# Fitting a minibinder to inorganic pyrophosphatase

An aspartate stood out from a loop of the target, within reach of both helices of a small binder. That target was an inorganic pyrophosphatase from the Terrabacteria group, and the binder had 66 residues. Every structure and outcome here was predicted by computer, and none was checked by experiment.

The target sequence: MQFDVTIEIPRGSGNKYEVDHTTGRIRLDRAVFTSMVFPQDYGSIDNTLDDDGDPLVLLPCPTFPGVVIDVRPVGMLRMVDENGGDDKILTVPANDDRFAAVQDIGDVPKHTLAEIEHFFAHYKELEHGKHVTTNGWADRTAAEAAIRSAQEAHTPHP

The starting binder: MSRRRRRRRRAEMRRLLERLPRLIRRLPPQMRRFAESGSPDYAYLVEQVMRKIIKVMRRLAEFAEQ

Predicted starting complex, target first:
């Protein structure tokens, strides 16, 4: 399974950027209310609804908002926020030899997973009315199920 | 209530009413895949969509109380 991700927020950013779907330009949503920064590049899966899982992309270097990357999933962080379920899809570049050994969640360094989970558990903590509960990492098969579901919802046919 | 505030309330309610059918449409395919595979991955996805639906319904109920 391979798909396109549009990066919205580069690793190391203290700002939450988003793509303005009407104009295609980059909008600043807000600064993160803590000293924390995004631990990996973060964006959206092309041809899905904004209610679907949000991708993180493991990369050797951060990118910038608007970059499109062809990726494959390796796992999923299960989480719930103030708006309900808000799972995060962990991905790698689809055809990059540096990531060839990373095929499933067990191939990702444990500290990398811990840093991502810690960030999402706490980054909204100082915002009024916002909260997150994380429930650990699911494997590639779970991530693929989530992506298939998101793609089916975007293309509703009888 | 001012005209501007009333307009914003109606716009938010309209957006929630548009979002709700999209969320509901996700359930039948996920339930079919669960029935076909027995995979807890699809049961989990159903649960997550239901959490989103509940949040939308609670917000809509707040508009009805006014």
């Amino acid at each position: 399974m391979q798909f396109d991700v549009t990066i919205e927020i580069p690793r190391g950013s203290g700002n939450k950027y988003e793509v303005d779907h009407t104009t295609g330009r980059i909008r600043l949503d807000r600064a993160v209310f803590t000293s924390m920064v995004f631990p990996q590049d973060y964006g959206s899966i092309d041809n899905t609804l904004d209610d679907d899982g949000d991708p993180l992309v493991l990369l050797p270097c951060p990118t910038f908002p608007g970059v499109v990357i062809d990726v494959r999933p390796v796992g999923m962080l299960r989480m719930v926020d103030e708006n309900g379920g808000d799972d995060k899809i962990l991905t790698v570049p689809a055809n990059d030899d540096r990531f060839a050994a990373v095929q499933d969640i067990g191939d990702v360094p444990k500290h990398t997973l811990a840093e991502i989970e810690h960030f999402f558990a706490h980054y909204k903590e100082l915002e009024h009315g916002k909260h997150v509960t994380t429930n650990g990492w699911a494997d590639r098969t779970a991530a693929e199920a989530a992506i298939r579901s998101a793609q089916e919802a975007h293309t509703p046919h009888p | 209530m001012s005209r501007r505030r009333r307009r914003r309330r109606r716009a938010e309610m309209r957006r929630l009413l548009e979002r709700l059918p999209r969320l509901i449409r996700r359930l039948p395919p996920q339930m079919r895949r669960f029935a076909e595979s027995g995979s807890p991955d699809y049961a989990y996805l159903v649960e997550q969509v239901m959490r989103k639906i509940i949040k939308v319904m609670r917000r809509l109920a707040e508009f009805a109380e006014q």

The aspartate was the target's Asp51. The site also took in a loop around Asn83, a neighbouring strand, and an alanine-rich helix running from Thr141 to Ala153. At each step, a script changed residues in the running best. The changed residues were always the binder's, and the partners they touched were the target's.

## Step 1

We began with E18V, Q30N and K55L. Glu18 had no regular partner, Gln30 hydrogen-bonded to Ser149, and Lys55 lay against Glu82 and Asn83. The variant ranked about level, so the starting design stayed. Asn30 kept the hydrogen bond and Leu55 still touched Asn83, which suggested that position 55 needed no charge.

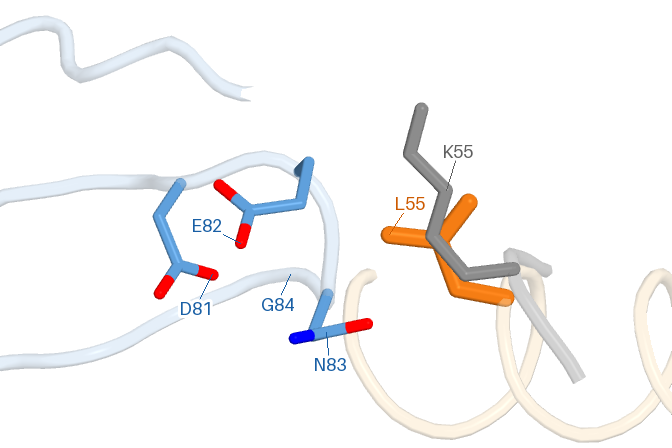
K55L near the target's Glu82 and Asn83, with the old side chain gray, the new one orange and target residues blue. Throughout, dashed lines are the polar contacts of just the one model drawn; the description keeps to bonds found in a majority of the models.

## Step 2

Next came R19Y, Y44A and R51E. Arg19 formed a salt bridge with the target's Asp51, Tyr44 covered Met76 and Arg78 and hydrogen-bonded to Asp87, and the binder's Arg51 touched Val80 and Gly84. Predicted binding was far weaker, with no reliable placement of the binder. Losing a ring and two positive charges beside an acidic surface offered several possible causes.

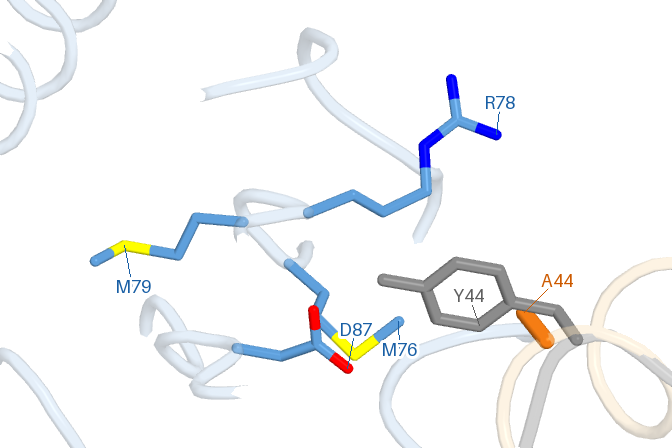
Y44A, overlaid on the earlier pose, beside the target's Met76, Arg78 and Asp87.

## Step 3

R22L and R33F replaced arginines paired with the target's Asp51 and Glu152, while Y44W enlarged the ring over Arg78. This design was inferior by the score. Trp44 kept the bond to Asp87 and reached Val80 and Asn135, Leu22 still touched Leu49, and Phe33 met Arg148. The new contacts perhaps failed to repay the two lost salt bridges, even though the binder's Arg32 picked up Glu152.

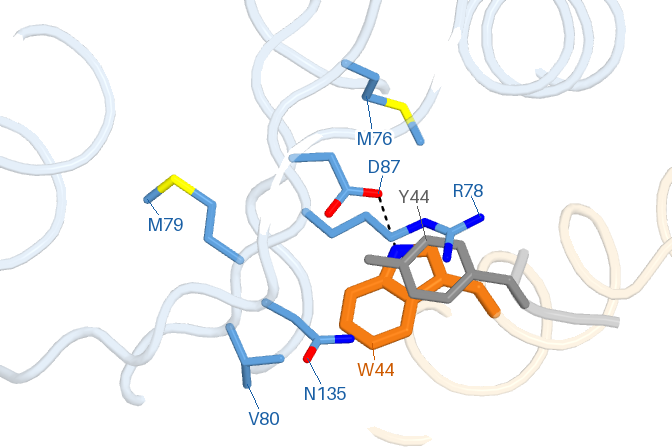
Y44W among the target's Arg78, Val80, Asp87 and Asn135.

## Step 4

Then we had R33H, D41Y and L45M. Arg33 paired with Glu152, Asp41 touched Ala142 near the like-charged Asp139, and Leu45 rested on Ala145 and Ala146. The variant ranked far worse, and its position was uncertain. Larger or longer side chains may have crowded the target helix, though a salt bridge was also removed.

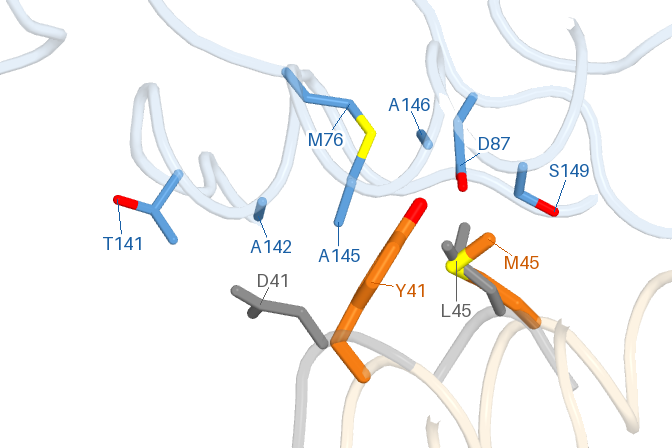
D41Y and L45M facing the target's Ala142, Ala145 and Ala146.

## Step 5

R26E, R33L and K52F altered three basic residues. Arg26 paired with the target's Asp52, Arg33 with Glu152, and the binder's Lys52 bonded to the backbone of the target's Asp51. These changes were expected to hurt badly, and no dependable complex emerged. Stripping positive charge and pointing a glutamate toward an aspartate probably brought repulsion.

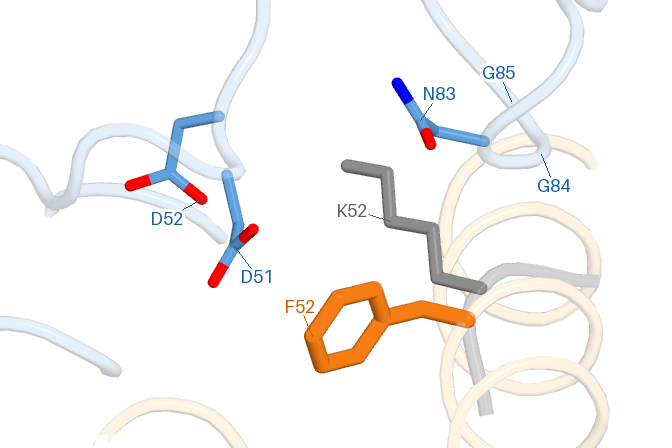
K52F, overlaid on the earlier pose, near the target's Asp51, Gly84 and Gly85.

## Step 6

R8E changed a residue with no lasting contact, and K55L again replaced the lysine beside Glu82 and Asn83. The score was essentially unchanged. Leu55 kept Asn83, while the binder's Gln48 lost its hydrogen bonds to Met79 and Asp87, apparently at little cost.

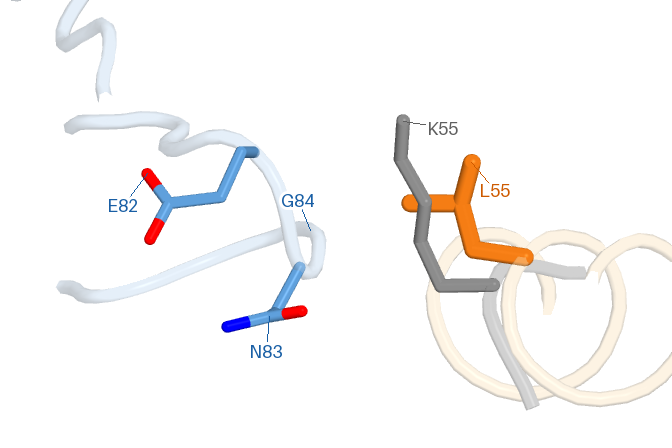
K55L beside the target's Glu82, Asn83 and Gly84.

## Step 7

R19P and L23I changed two first-helix residues that both touched the target's Asp51. The design was predicted to bind far more weakly and could not be placed with confidence. Proline can neither form a salt bridge nor donate a helical backbone hydrogen bond, making it the likelier culprit.

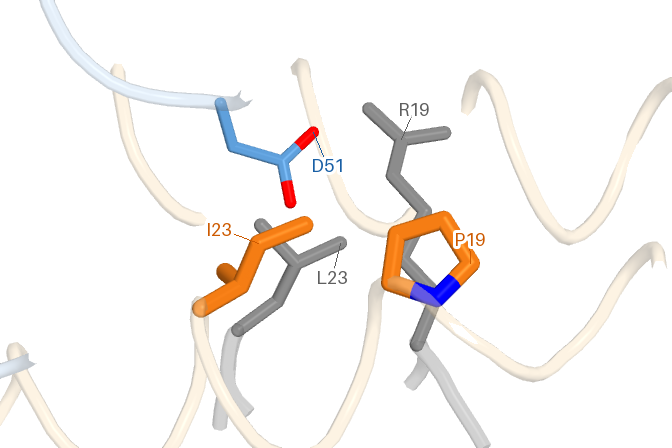
R19P and L23I, overlaid on the earlier pose, next to the target's Asp51.

## Step 8

Now came R22K, D41Y and K55Y. Arg22 contacted the target's Leu49 and Asp51, Asp41 touched Ala142, and Lys55 met Glu82 and Asn83. The result was far inferior by the score, with no trustworthy binding position. D41Y was shared with step 4, which cast suspicion on a bulky ring there without proving it responsible.

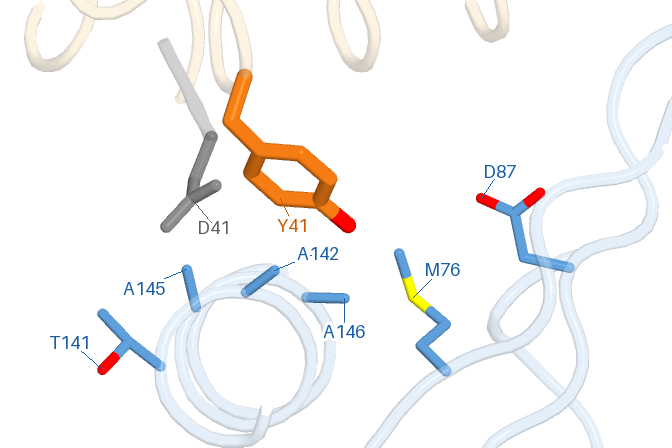
D41Y near the target's Thr141, Ala142 and Ala145.

## Step 9

Q30N shortened the side chain bonded to Ser149, and M57Q replaced a methionine without a regular partner. The pair ranked better and became the running best. Asn30 kept its bond, and the binder's Arg26 gained contact with Ser149 and Ala150, perhaps reflecting a closer fit. Yet Q30N had appeared in the neutral step 1, and Gln57 made no lasting contact, so the credit was unclear.

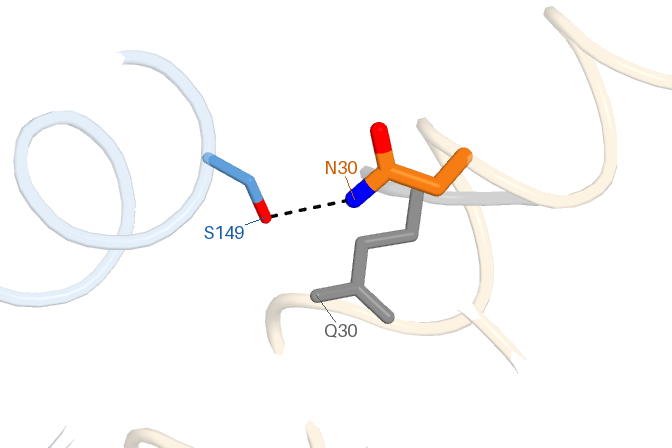
Q30N beside the target's Ser149.

## Step 10

On that new background came R15M, R26V and Y42W. Arg15 had no consistent contact, Arg26 linked the target's Asp52 to Ser149, Ala150 and Ala153, and Tyr42 touched Ala145. Modelled binding weakened sharply, leaving the arrangement unresolved. A short, uncharged valine probably could not span loop and helix as arginine had.

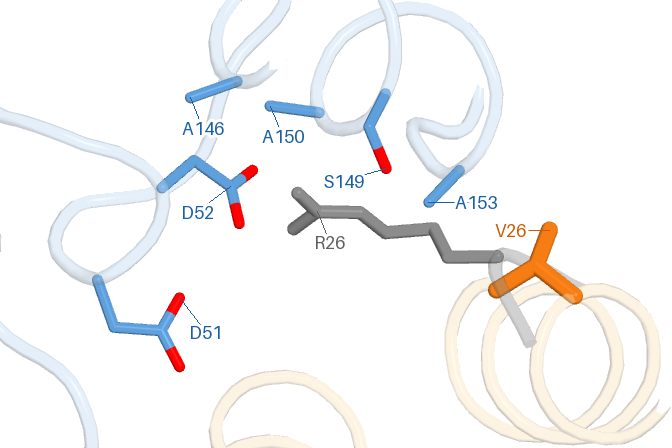
R26V among the target's Asp52, Ser149, Ala150 and Ala153.

## Step 11

P29V and A43G changed two residues that had no stable hold on the target. Together they were expected to hurt. Val29 only grazed Glu152, and Gly43 found no partner. The contacts did not explain the drop, although glycine can loosen a helix.

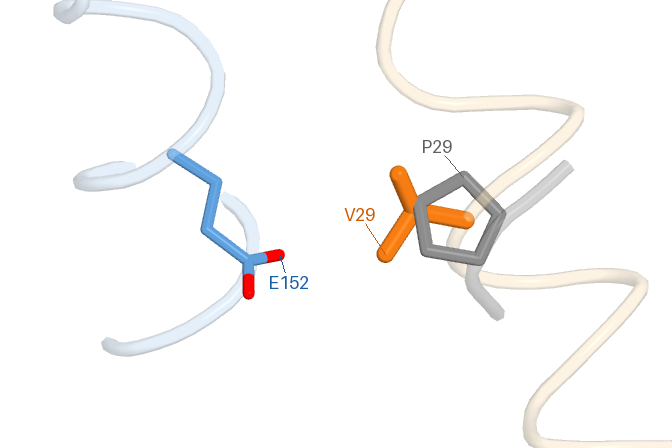
P29V near the target's Glu152.

## Step 12

R26Y replaced the arginine between the target's Asp52 and Ser149, and Y44Q replaced the ring touching Met76, Arg78 and Asp87. The variant ranked far worse, without a credible docked structure. Every replacement of Arg26 had now accompanied a steep fall, suggesting that its charge and reach mattered, although the missing ring could also have contributed.

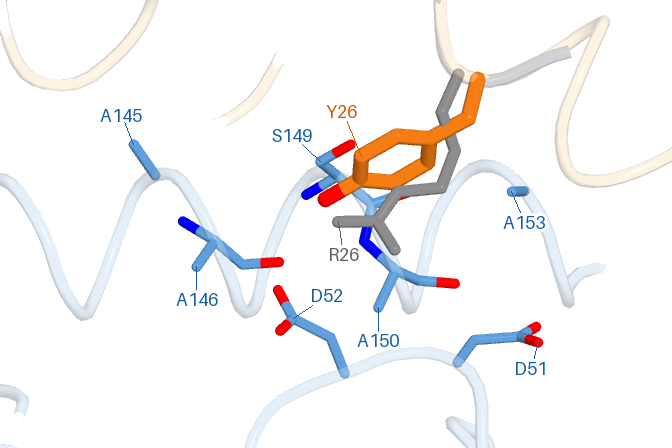
R26Y, overlaid on the earlier pose, near the target's Asp52, Ser149 and Ala153.

## Step 13

We turned to P29V, Y42W and I54A. Of the old residues, only Tyr42 had a regular partner, Ala145. This combination was predicted to bind more tightly and became the running best. Trp42 spread across Ala145, Arg148 and Ser149, while Val29 settled against Glu152 and Ala153; Ala54 made no lasting contact.

Broader nonpolar coverage of the target helix was a plausible reason, since small residues such as alanine leave room for a ring. Both P29V and Y42W had appeared in weaker variants, so their companions seemed to matter.

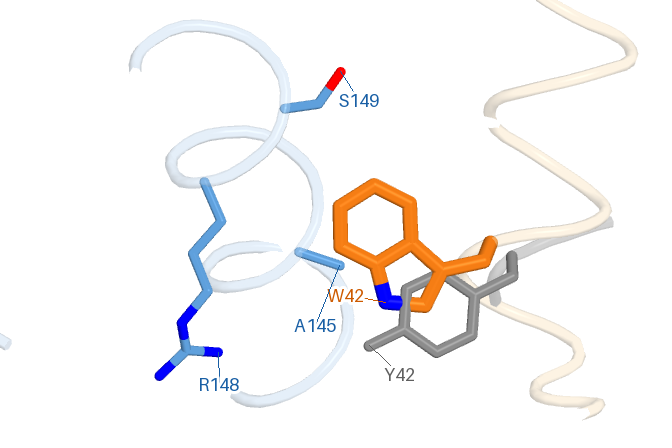
Y42W against the target's Ala145, Arg148 and Ser149.

## Step 14

R32A, L45V and R51E followed. Arg32 paired with Glu152, Leu45 covered Ala145 and Ala146, and the binder's Arg51 touched Val80 and bonded to the Gly84 backbone. The design was inferior by the score. Ala32 and the binder's Glu51 lost their hold, and Val45 reached only Ala145. Shorter side chains and less positive charge may both have cost something.

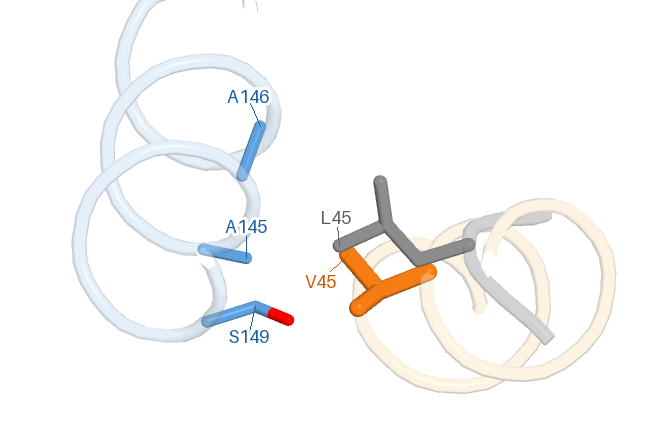
L45V facing the target's Ala145 and Ala146.

## Step 15

Next were R25T, V49S and K55L. Arg25 brushed Ala153, Val49 had no regular partner, and Lys55 touched Asn83 and Gly84. The variant was superior by the score and was carried forward. Thr25 still brushed Ala153, Ser49 stayed out of contact, and Leu55 kept Asn83. Elsewhere, the binder's Arg19 reached Asn83, its Leu23 met the target's Asp51, and its Asp41 bonded to Thr141. With K55L present in two neutral variants, an indirect adjustment of the fit seemed plausible.

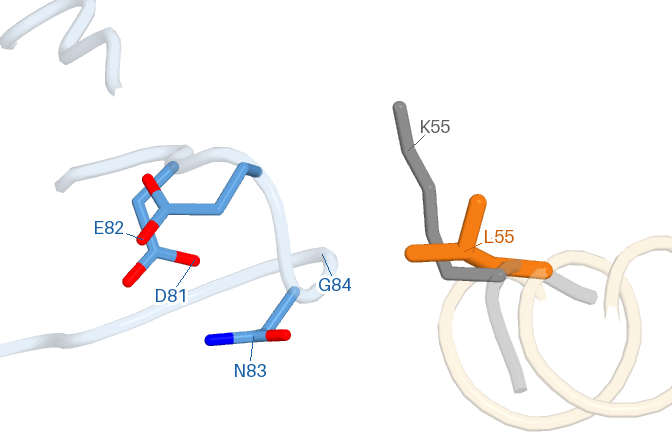
K55L near the target's Asn83 and Gly84.

## Step 16

R9A and L17R changed first-helix residues with no persistent target contact. They were expected to make little difference, and the running best stood. Neither new residue found a partner. The binder's Arg15 gained a bond to Asn83 while its Arg22 lost the salt bridge to the target's Asp51, possibly an even trade.

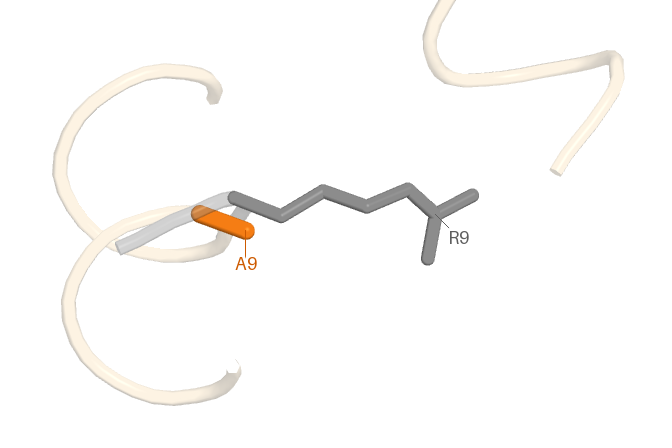
R9A, with no target residue close enough to draw.

## Step 17

A35G and V56A changed residues without regular partners, while Q48V replaced the glutamine bonded to Asp87. Predicted binding was about the same, so none was kept. Val48 only skimmed the target's Asp52. The binder's Arg19 lost its salt bridge to the target's Asp51, but its Lys52 gained one to the target's Asp52, which may have compensated.

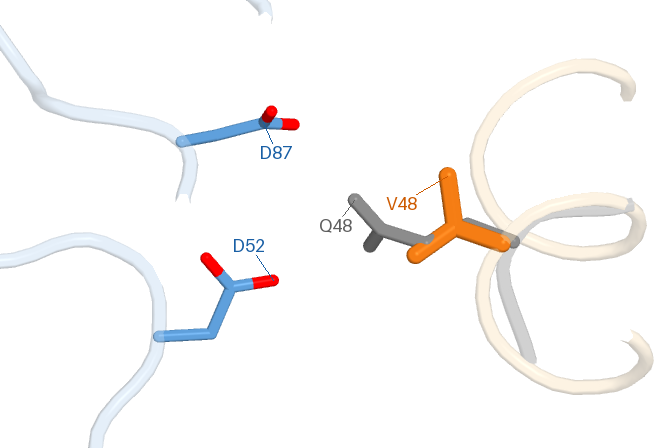
Q48V near the target's Asp52 and Asp87.

## Step 18

A43G and M50L changed second-helix residues with no enduring target contact. The variant ranked alongside the running best and did not replace it. Neither new residue engaged the target, and the neutral result weakened the case against glycine in step 11.

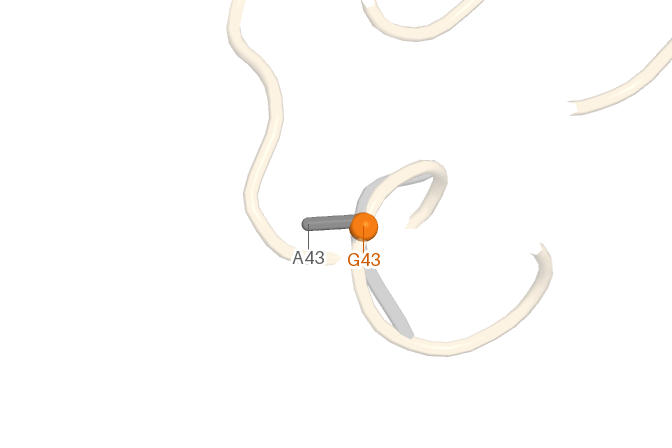
A43G, with no target residue near enough to show.

## What this target wants from a binder

The overall best came from step 15. It carried R25T, P29V, Q30N, Y42W, V49S, I54A, K55L and M57Q, ranked far better than the start, and had a confidently predicted interface.

Its sequence: MSRRRRRRRRAEMRRLLERLPRLITRLPVNMRRFAESGSPDWAYLVEQSMRKIALVQRRLAEFAEQ

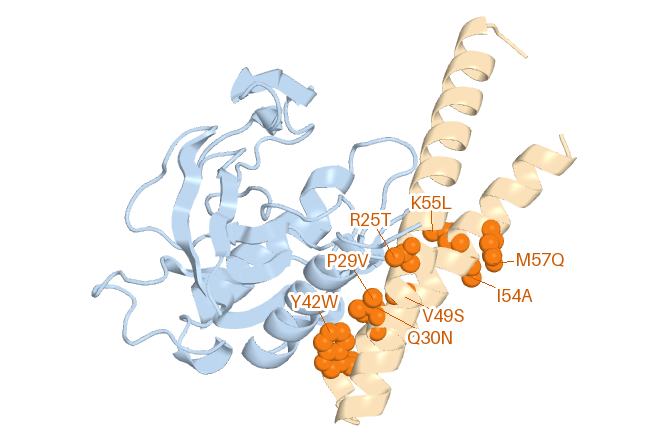
The final complex, with the target pale blue, the binder pale orange and the changed side chains as orange spheres.

Because changes always came in groups, the lessons were inferences. Above all, the predictions favored long, positive side chains facing the target's acids: binder Arg19 and Arg22 at Asp51, Arg26 at Asp52, and Arg32 and Arg33 at Glu152. The binder's Arg51 and Lys52 added hydrogen bonds to loop backbone.

Along the target helix, they favored nonpolar cover from binder Val29, Trp42 and Leu45, with Asn30 bonding to Ser149 and the small Asp41 to Thr141. Binder Tyr44 supplied a ring against Arg78 and a hydrogen bond to Asp87, while positions 48 and 55 tolerated nonpolar replacements.

The designs with weaker predicted binding pointed to what to avoid: replacing the binder's Arg26, putting glutamate at its position 51, proline at 19 or a bulky ring at 41, and removing the ring at 44.